The patch of target that this binder covers is mostly helical. Nonpolar side chains sit among acidic and basic ones, a stretch of backbone is open to hydrogen bonds, and the chain's C-terminal end lies at one edge. The target is FAD assembly factor SdhE from Alphaproteobacteria, a small protein that helps attach FAD to succinate dehydrogenase; the sequence used may be one domain of it.

Target sequence: MNQSLGLTEYYQRFISLHCKLVHNHEFKMDDFRKRLLYKASHRGMKEADRLIGDFALARIGTLSESQLTSFDLLLDESDNDLLKWIMEREEIPGWVDSNLITEIINFNNEQ

The binder is a nanobody, numbered here sequentially along its chain.

Starting nanobody: QVQLQESGGGLVQPGGSLRLSCAASGTTVSSSSMGWYRQAPGKERELVASIQNNGFIVYAESVEGRFTISRDNVKNTLYLQMNSLKPEDTAMYYCRDIDTNSWGQGTQVTVSS

A model of the two together, with the target as the first chain:
Amino acid sequence: MNQSLGLTEYYQRFISLHCKLVHNHEFKMDDFRKRLLYKASHRGMKEADRLIGDFALARIGTLSESQLTSFDLLLDESDNDLLKWIMEREEIPGWVDSNLITEIINFNNEQ
Amino acid sequence: QVQLQESGGGLVQPGGSLRLSCAASGTTVSSSSMGWYRQAPGKERELVASIQNNGFIVYAESVEGRFTISRDNVKNTLYLQMNSLKPEDTAMYYCRDIDTNSWGQGTQVTVSS
Repeated sequence: MNQSLGLTEYYQRFISLHCKLVHNHEFKMDDFRKRLLYKASHRGMKEADRLIGDFALARIGTLSESQLTSFDLLLDESDNDLLKWIMEREEIPGWVDSNLITEIINFNNEQ
Repeated sequence: QVQLQESGGGLVQPGGSLRLSCAASGTTVSSSSMGWYRQAPGKERELVASIQNNGFIVYAESVEGRFTISRDNVKNTLYLQMNSLKPEDTAMYYCRDIDTNSWGQGTQVTVSS
């Protein structure tokens, strides 16, 4: 319960973004995937570019609309936080999509 | 063990065309996310084009409309068709299996008038 404000804000952002993806028939999903791939691959820190960018290069085309929404929100986080969660296995905040983080970790371990 | 061997590079005039091939073994090109990268002298290696196993394709802005990535599942080969070549396309071109982080040795493309 101590993260209810952050979780509520995350949930509201997720619902808003997901509704745009689902209800806007002029929205180009492939353009969205390409934008997220660019964002994942141009982080600034070389290790983040590799870990997150390679995952996106391999999987962005197959992520569900819900996963794309979660990925977009995840990419708003700092490189330092992302690397702590992915490389150091630090406890992730409750509002972060832990399943998506696990998929990124598994991809990089199997690479 | 994944092995990737590029071919098809060479010297070509501006405006010309080349087709690069990447013959793969130890992996199935249609089951992997594959990419073409290039490295010009003094520059870092950059993505040129990629294709995921489901067929999702991305191109670098500098090559979009001129280059086409494709694959032949029977031959287990990745291709890069390069049209309207420019001097700035001069680089060593590498094939990569992104899922295994495996690289070929590269093939040189030189575009010179």

Structures and binding effects alike are computed estimates, not yet tested by experiment.

In the starting model, CDR2 does much of the work. Binder Q52 hydrogen-bonds to the backbone of target A56, L57 and G61, N54 bonds to the backbone of G61, F56 lies against D30, R33, I60 and G61, and V58 meets L37. From CDR1, S33 bonds to the backbone of A58. In CDR3, R96 forms a salt bridge with D54, I98 sits on L57 and bonds through its own backbone to Q111, and N101 also meets Q111.

Each design below combines several swaps and is compared with the parent, the best design up to that point.

### Design 1: S33A, V58N, D99P

With S33A in CDR1, V58N in CDR2 and D99P in CDR3, predicted affinity was higher than the parent's, and all three swaps were carried forward. A33 gave up the hydrogen bond to the target's A58 backbone but still rested on A58, and N58 kept V58's contact with L37. D99 had lightly touched A58, F107, E110 and Q111; P99 kept all but A58. Removing an acid from beside the target's acidic E110 may have helped, though the three swaps were not separated.

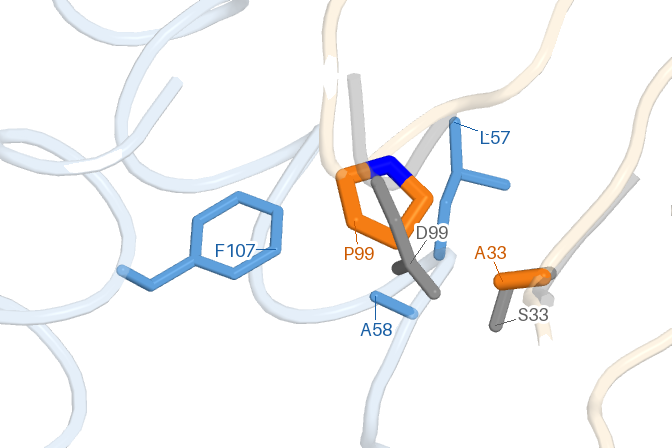
S33A and D99P near target residues L57, A58 and F107, with the old side chains in gray, the new ones in orange and the target in blue. Dashes in these pictures mark polar contacts in a single prediction; a bond that most other predictions lack is treated as absent in the text.

### Design 2: I57T, N58Y, I98V

Joining I57T and N58Y in CDR2 with I98V in CDR3 left predicted binding essentially unchanged, so the parent stayed. Y58 reached K34 as well as L37, and F56 also gained contact with K34. T57 grazed K34 just as I57 had. V98 kept I98's contacts with D54 and L57 and its backbone bond to Q111, as might be expected of two similar nonpolar residues.

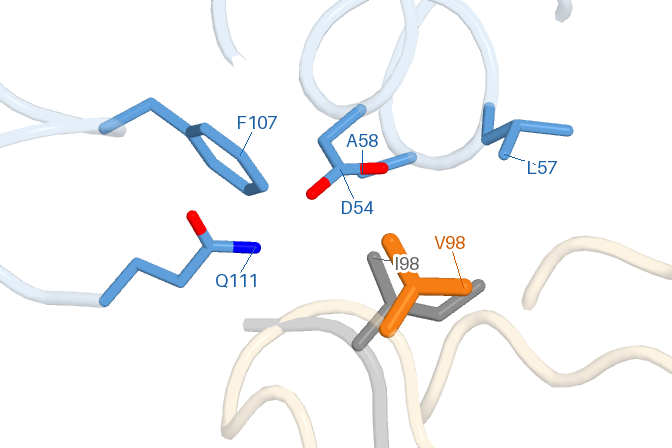
I98V beside target residues D54, L57, A58, F107 and Q111.

### Design 3: N54T, F56Y, I98P

This design took N54T and F56Y in CDR2 and I98P in CDR3, and it underperformed the parent in silico by a wide margin. It was dropped. In the parent, N54 bonded to the backbone of G61 and touched T62, while F56 covered R33, I60 and G61. The model gave no dependable placement for the new side chains. Proline restricts the backbone, and I98 uses its backbone to bond Q111, so I98P is a plausible suspect, but not a proven one.

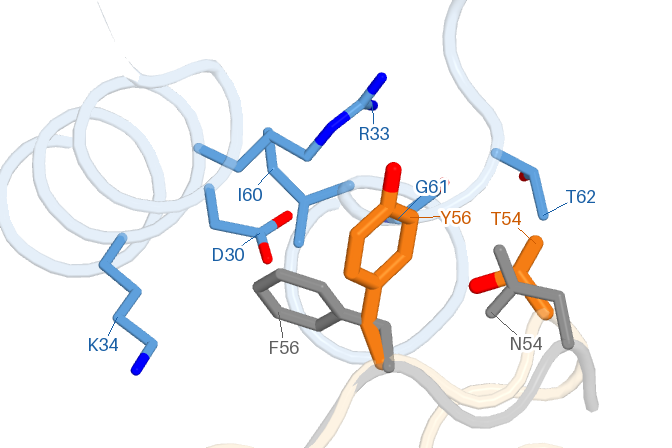
N54T and F56Y laid onto the parent's pose, near target residues D30, R33, K34, I60, G61 and T62.

### Design 4: A33V, Q52V, F56T

A33V, Q52V and F56T were tried together, and the predicted effect was strongly negative; the parent was kept. Q52 had been bonding through its side chain to the backbone of A56, L57 and G61 while lying against L57, A58 and R59. Valine's nonpolar side chain cannot make such bonds, which probably contributed. A33 had rested on A58 and F56 on R33, I60 and G61, but no trustworthy interface was predicted for their replacements.

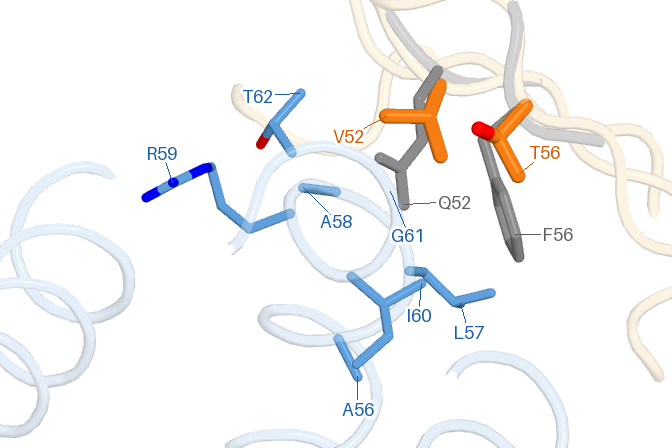
Q52V and F56T laid onto the parent's pose, near target residues A56, L57, A58, R59, I60, G61 and T62.

### Design 5: S32F, Q52R, I57T

For S32F in CDR1 with Q52R and I57T in CDR2, predicted affinity was far lower, and none of the swaps was kept. S32 had no lasting contact with the target, and I57 only skimmed K34. Q52 was the busy position, and Q52R would place a positive charge close to the target's own R59, a likely source of repulsion. The binding pose was too uncertain to show what each swap did.

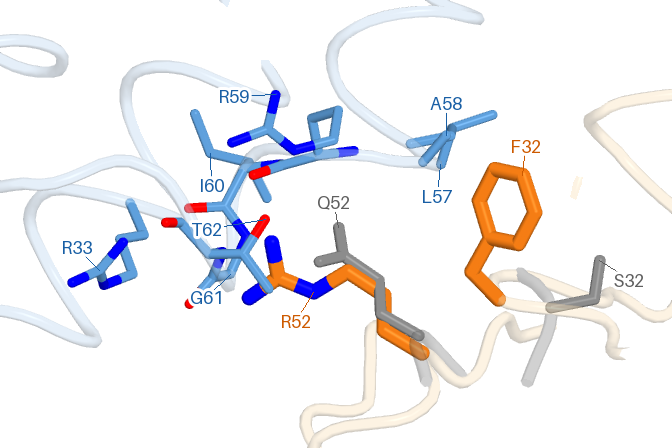
S32F and Q52R laid onto the parent's pose, near target residues R33, L57, A58, R59, I60, G61 and T62.

### Design 6: N54D, N58V, P99D

N54D and N58V in CDR2, combined with P99D in CDR3, reduced predicted binding severely, and the parent remained. N54 had been bonded to the G61 backbone and in contact with T62, N58 sat on L37, and P99 brushed F107, E110 and Q111. V58 and D99 were both present in the starting nanobody, which still had a modeled interface. That casts some suspicion on the new negative charge at 54, but no variant tested it alone.

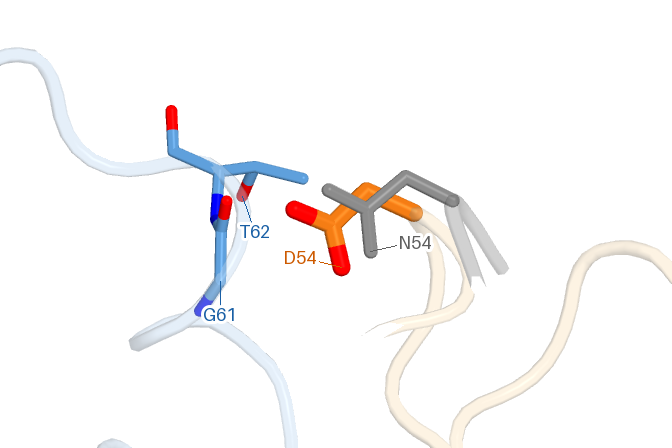
N54D laid onto the parent's pose, near target residues G61 and T62.

### Design 7: N54F, I57T, I98L

Here N54F and I57T in CDR2 joined I98L in CDR3. Predicted affinity was about the same, and the parent was retained. The binder shifted on the target. F54 spread over D30, R33, K34 and G61, F56 picked up K34, and N53 gained contact with G61 and a bond to its backbone. In exchange, A33 left A58, Q52 lost its bond to the A56 backbone and its contact with L57, and L98 met L57 and A58 without the backbone bond to Q111. Gains and losses seem to have roughly balanced.

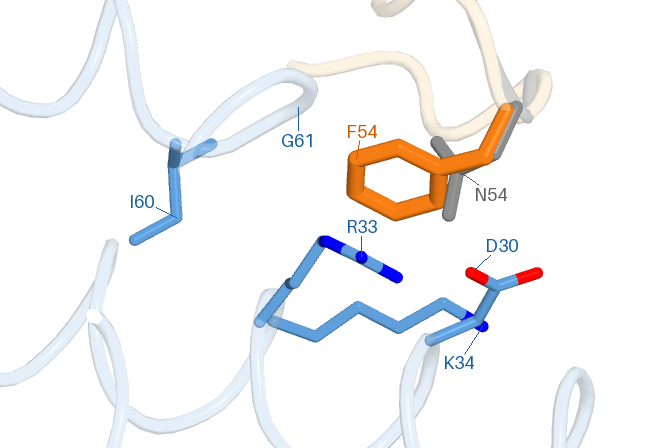
N54F in its new pose with the old binder laid over it, near target residues D30, R33, K34, I60 and G61.

### Design 8: N54S, F56W, I98V

The combination of N54S, F56W and I98V did far worse than the parent by prediction, and was not carried on. The pose moved again. W56 left R33 and I60 for F27 and M29, keeping G61 and bonding to its backbone. S54 only skimmed T62, V98 lost the backbone bond to Q111, and N101 lost its contact there too. The weakened grip around Q111 may be part of the cost; which swap caused the shift is unclear.

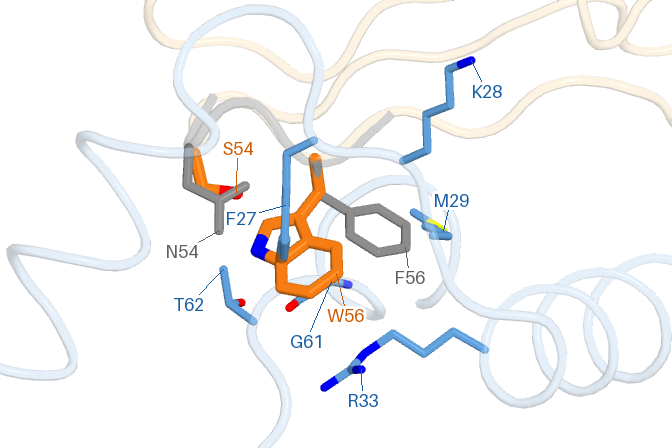
N54S and F56W in the new pose with the old binder laid over it, near target residues F27, K28, M29, R33, G61 and T62.

### Design 9: A33S, S50E, P99S

A33S, S50E and P99S, one swap in each CDR, had a strongly negative predicted effect, leaving the parent in place. A33 had rested on A58, S50 had just reached L57, and P99 had lightly met F107, E110 and Q111. S50E would bring a charged side chain to nonpolar L57, a poor match that may have hurt. No reliable pose was available to check this.

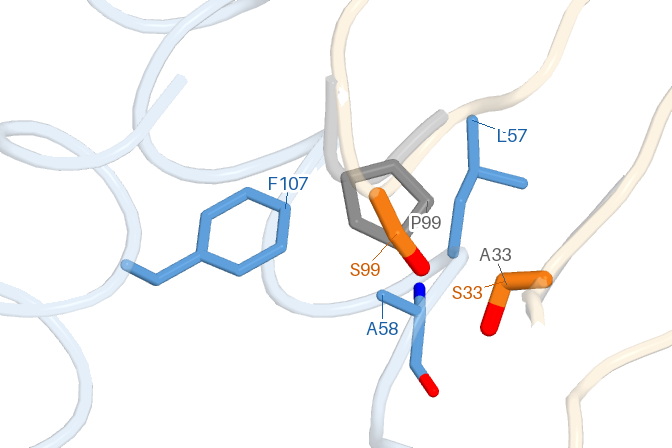
A33S and P99S laid onto the parent's pose, near target residues L57, A58 and F107.

### Design 10: S50Q, R96S, P99K

With S50Q in CDR2 and R96S and P99K in CDR3, predicted binding was greatly reduced, and the parent stood. R96 had formed the salt bridge with D54. Serine carries no charge and cannot replace it, which is a likely reason for the drop. S50 and P99 had made only slight contacts, so their swaps had less to lose, yet neither can be cleared.

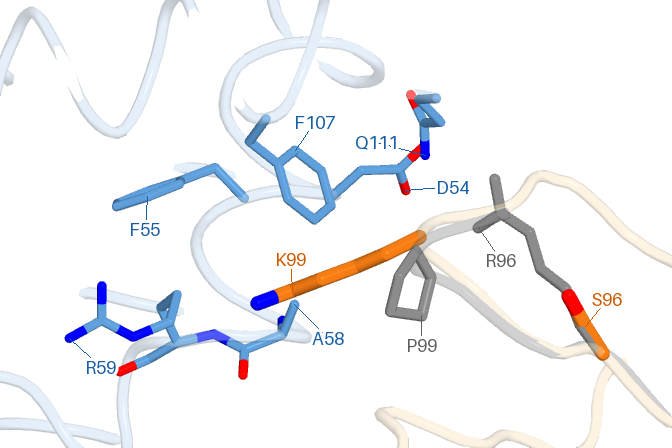
R96S and P99K laid onto the parent's pose, near target residues D54, F55, A58, R59, F107 and Q111.

### Design 11: F56Q, I57Q, P99E

F56Q and I57Q in CDR2, with P99E in CDR3, underperformed heavily in silico, so nothing was carried forward. F56 had covered R33, I60 and G61 with an aromatic ring; glutamine is polar and has none, a probable loss. I57 had only a marginal contact with K34, and P99 similarly slight ones with F107, E110 and Q111. The new interface could not be modeled with confidence.

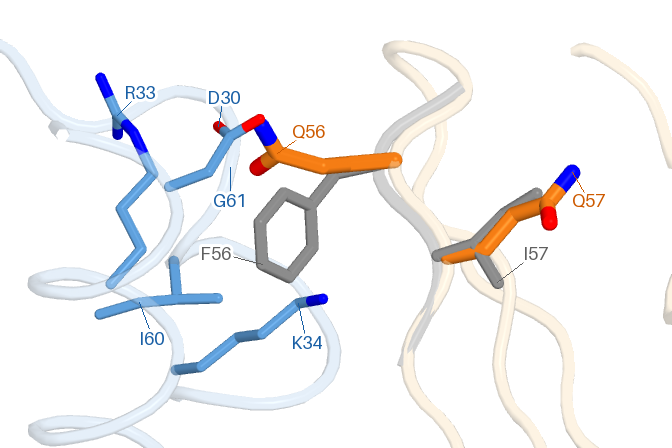
F56Q and I57Q laid onto the parent's pose, near target residues D30, R33, K34, I60 and G61.

### Design 12: N54Y, F56Q, P99S

N54Y, F56Q and P99S together gave a far lower predicted affinity, and the parent was kept. The ring at 56 was again replaced by glutamine, and N54Y exchanged the small polar side chain that bonded to the G61 backbone for a large aromatic one. Y54 evidently did not make up for the loss of F56, though with no firm pose the share of each swap is unknown.

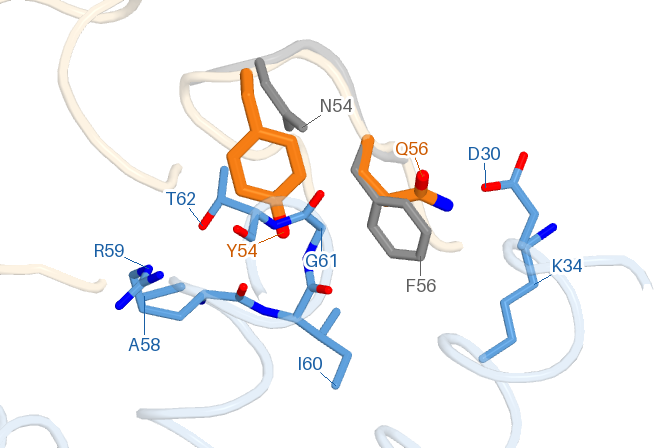
N54Y and F56Q laid onto the parent's pose, near target residues D30, K34, A58, R59, I60, G61 and T62.

### Design 13: A33L, F56L, N58D

For A33L, F56L and N58D, the predicted effect was strongly negative, and the parent held. A33 had rested on A58, F56 on R33, I60 and G61, and N58 on L37. Leucine at 56 is nonpolar like phenylalanine but lacks its aromatic ring, which may matter here. A bulkier residue at 33 and an acid facing L37 are also candidates, and the model offered no settled pose to choose among them.

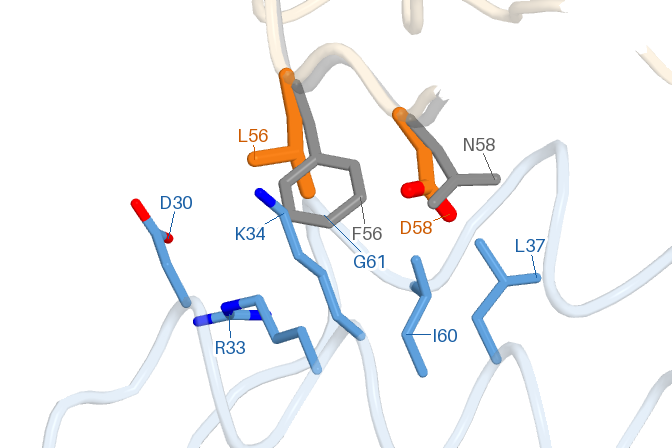
F56L and N58D laid onto the parent's pose, near target residues D30, R33, K34, L37, I60 and G61.

### Design 14: V29I, I98V, P99N

V29I in CDR1, combined with I98V and P99N in CDR3, improved predicted binding, and all three swaps became part of the parent. The contacts barely changed. Residue 29 met the target neither before nor after, and V98 kept D54, L57 and the backbone bond to Q111. N99 continued to brush F107, E110 and Q111 and added a faint touch on A58. These small differences do not explain the gain.

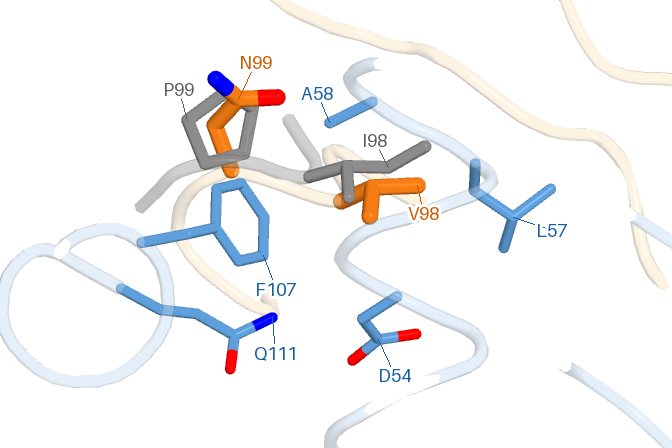
I98V and P99N near target residues D54, L57, A58, F107 and Q111.

### Design 15: S50L, F56W, N58Y

Three CDR2 swaps, S50L, F56W and N58Y, outperformed the parent in silico and were carried forward. L50 settled on L57, which S50 had only grazed. W56 kept F56's contacts with R33, I60 and G61, added K34, and hydrogen-bonded to D30. Y58 covered K34 as well as L37. Q52 lost its contact with L57. The larger nonpolar and aromatic surface probably helped, though the swaps were not tested singly.

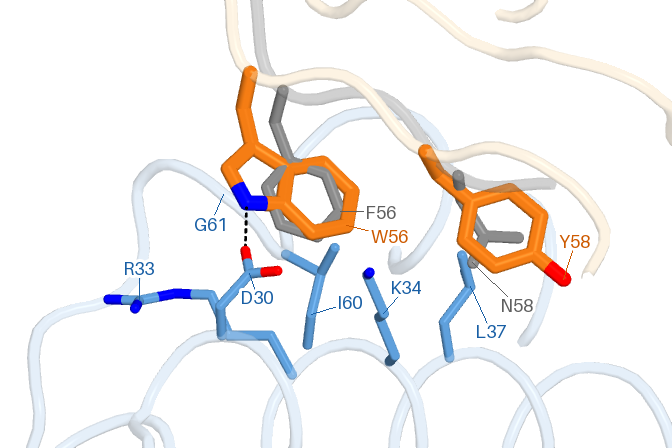
F56W and N58Y near target residues D30, R33, K34, L37, I60 and G61.

### Design 16: L50S, N54G, V98I

L50S and N54G in CDR2, with V98I in CDR3, cut predicted affinity sharply, and the parent was retained. S50 again only skimmed L57, and G54 lost N54's contact with T62. The pose shifted: W56 gave up its bond to D30 and its contacts with K34 and I60, gaining a bond to the G61 backbone. Q52 regained L57, and I57 met E26. I98 kept all of V98's contacts, so the losses in CDR2 seem the likelier cause.

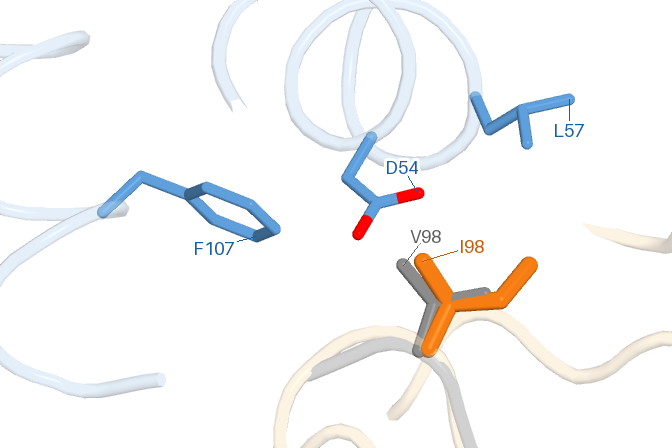
V98I in the new pose with the old binder laid over it, near target residues D54, L57 and F107.

### The best design

Design 15 finished as the overall best, with a predicted affinity far higher than the starting nanobody's. It differs from the start by V29I, S33A, S50L, F56W, V58Y, I98V and D99N.

Final nanobody: QVQLQESGGGLVQPGGSLRLSCAASGTTISSSAMGWYRQAPGKERELVALIQNNGWIYYAESVEGRFTISRDNVKNTLYLQMNSLKPEDTAMYYCRDVNTNSWGQGTQVTVSS

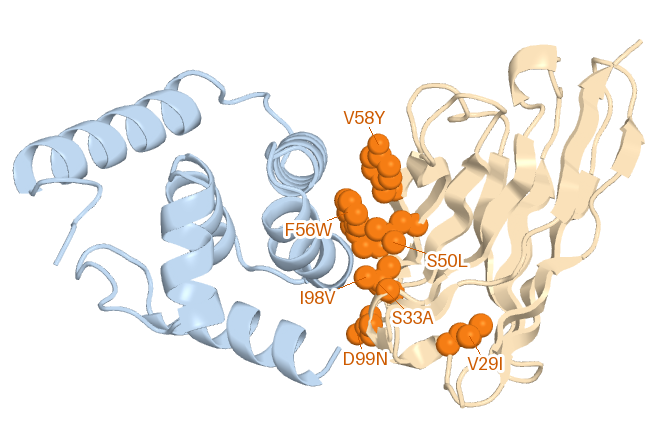
The whole final complex, with the target in pale blue, the binder in pale orange and the side chains that differ from the start as orange spheres.

### What this target wants from a binder

The predictions favor a broad aromatic residue at binder position 56, over R33, K34, I60 and G61. Phenylalanine served and tryptophan was in the best design, but tryptophan also appeared in a losing one where the pose moved, so its neighbors matter. Tyrosine, threonine, glutamine and leucine there all came in losing combinations.

Around it, Q52 should keep its polar, uncharged side chain for the target's backbone; valine and arginine both featured in poor designs. Leucine at 50 suits L57, whereas glutamate and glutamine appeared only in failures. Tyrosine at 58 can cover K34 and L37, though its first trial brought no gain. N54 is the safest choice at its position: phenylalanine was neutral in a shifted pose, and every other replacement fell in a losing set.

In CDR3, the predictions favor keeping R96 for its salt bridge with D54 and a valine or isoleucine at 98, whose backbone bonds to Q111. Proline at 98 is best avoided. At 99, proline and asparagine both appeared in improved designs, while acids, lysine and serine accompanied losses. At 33, alanine looks safest against A58, with valine and leucine seen only in failures. Because swaps were always tested in groups, these are preferences to test one at a time, not settled rules.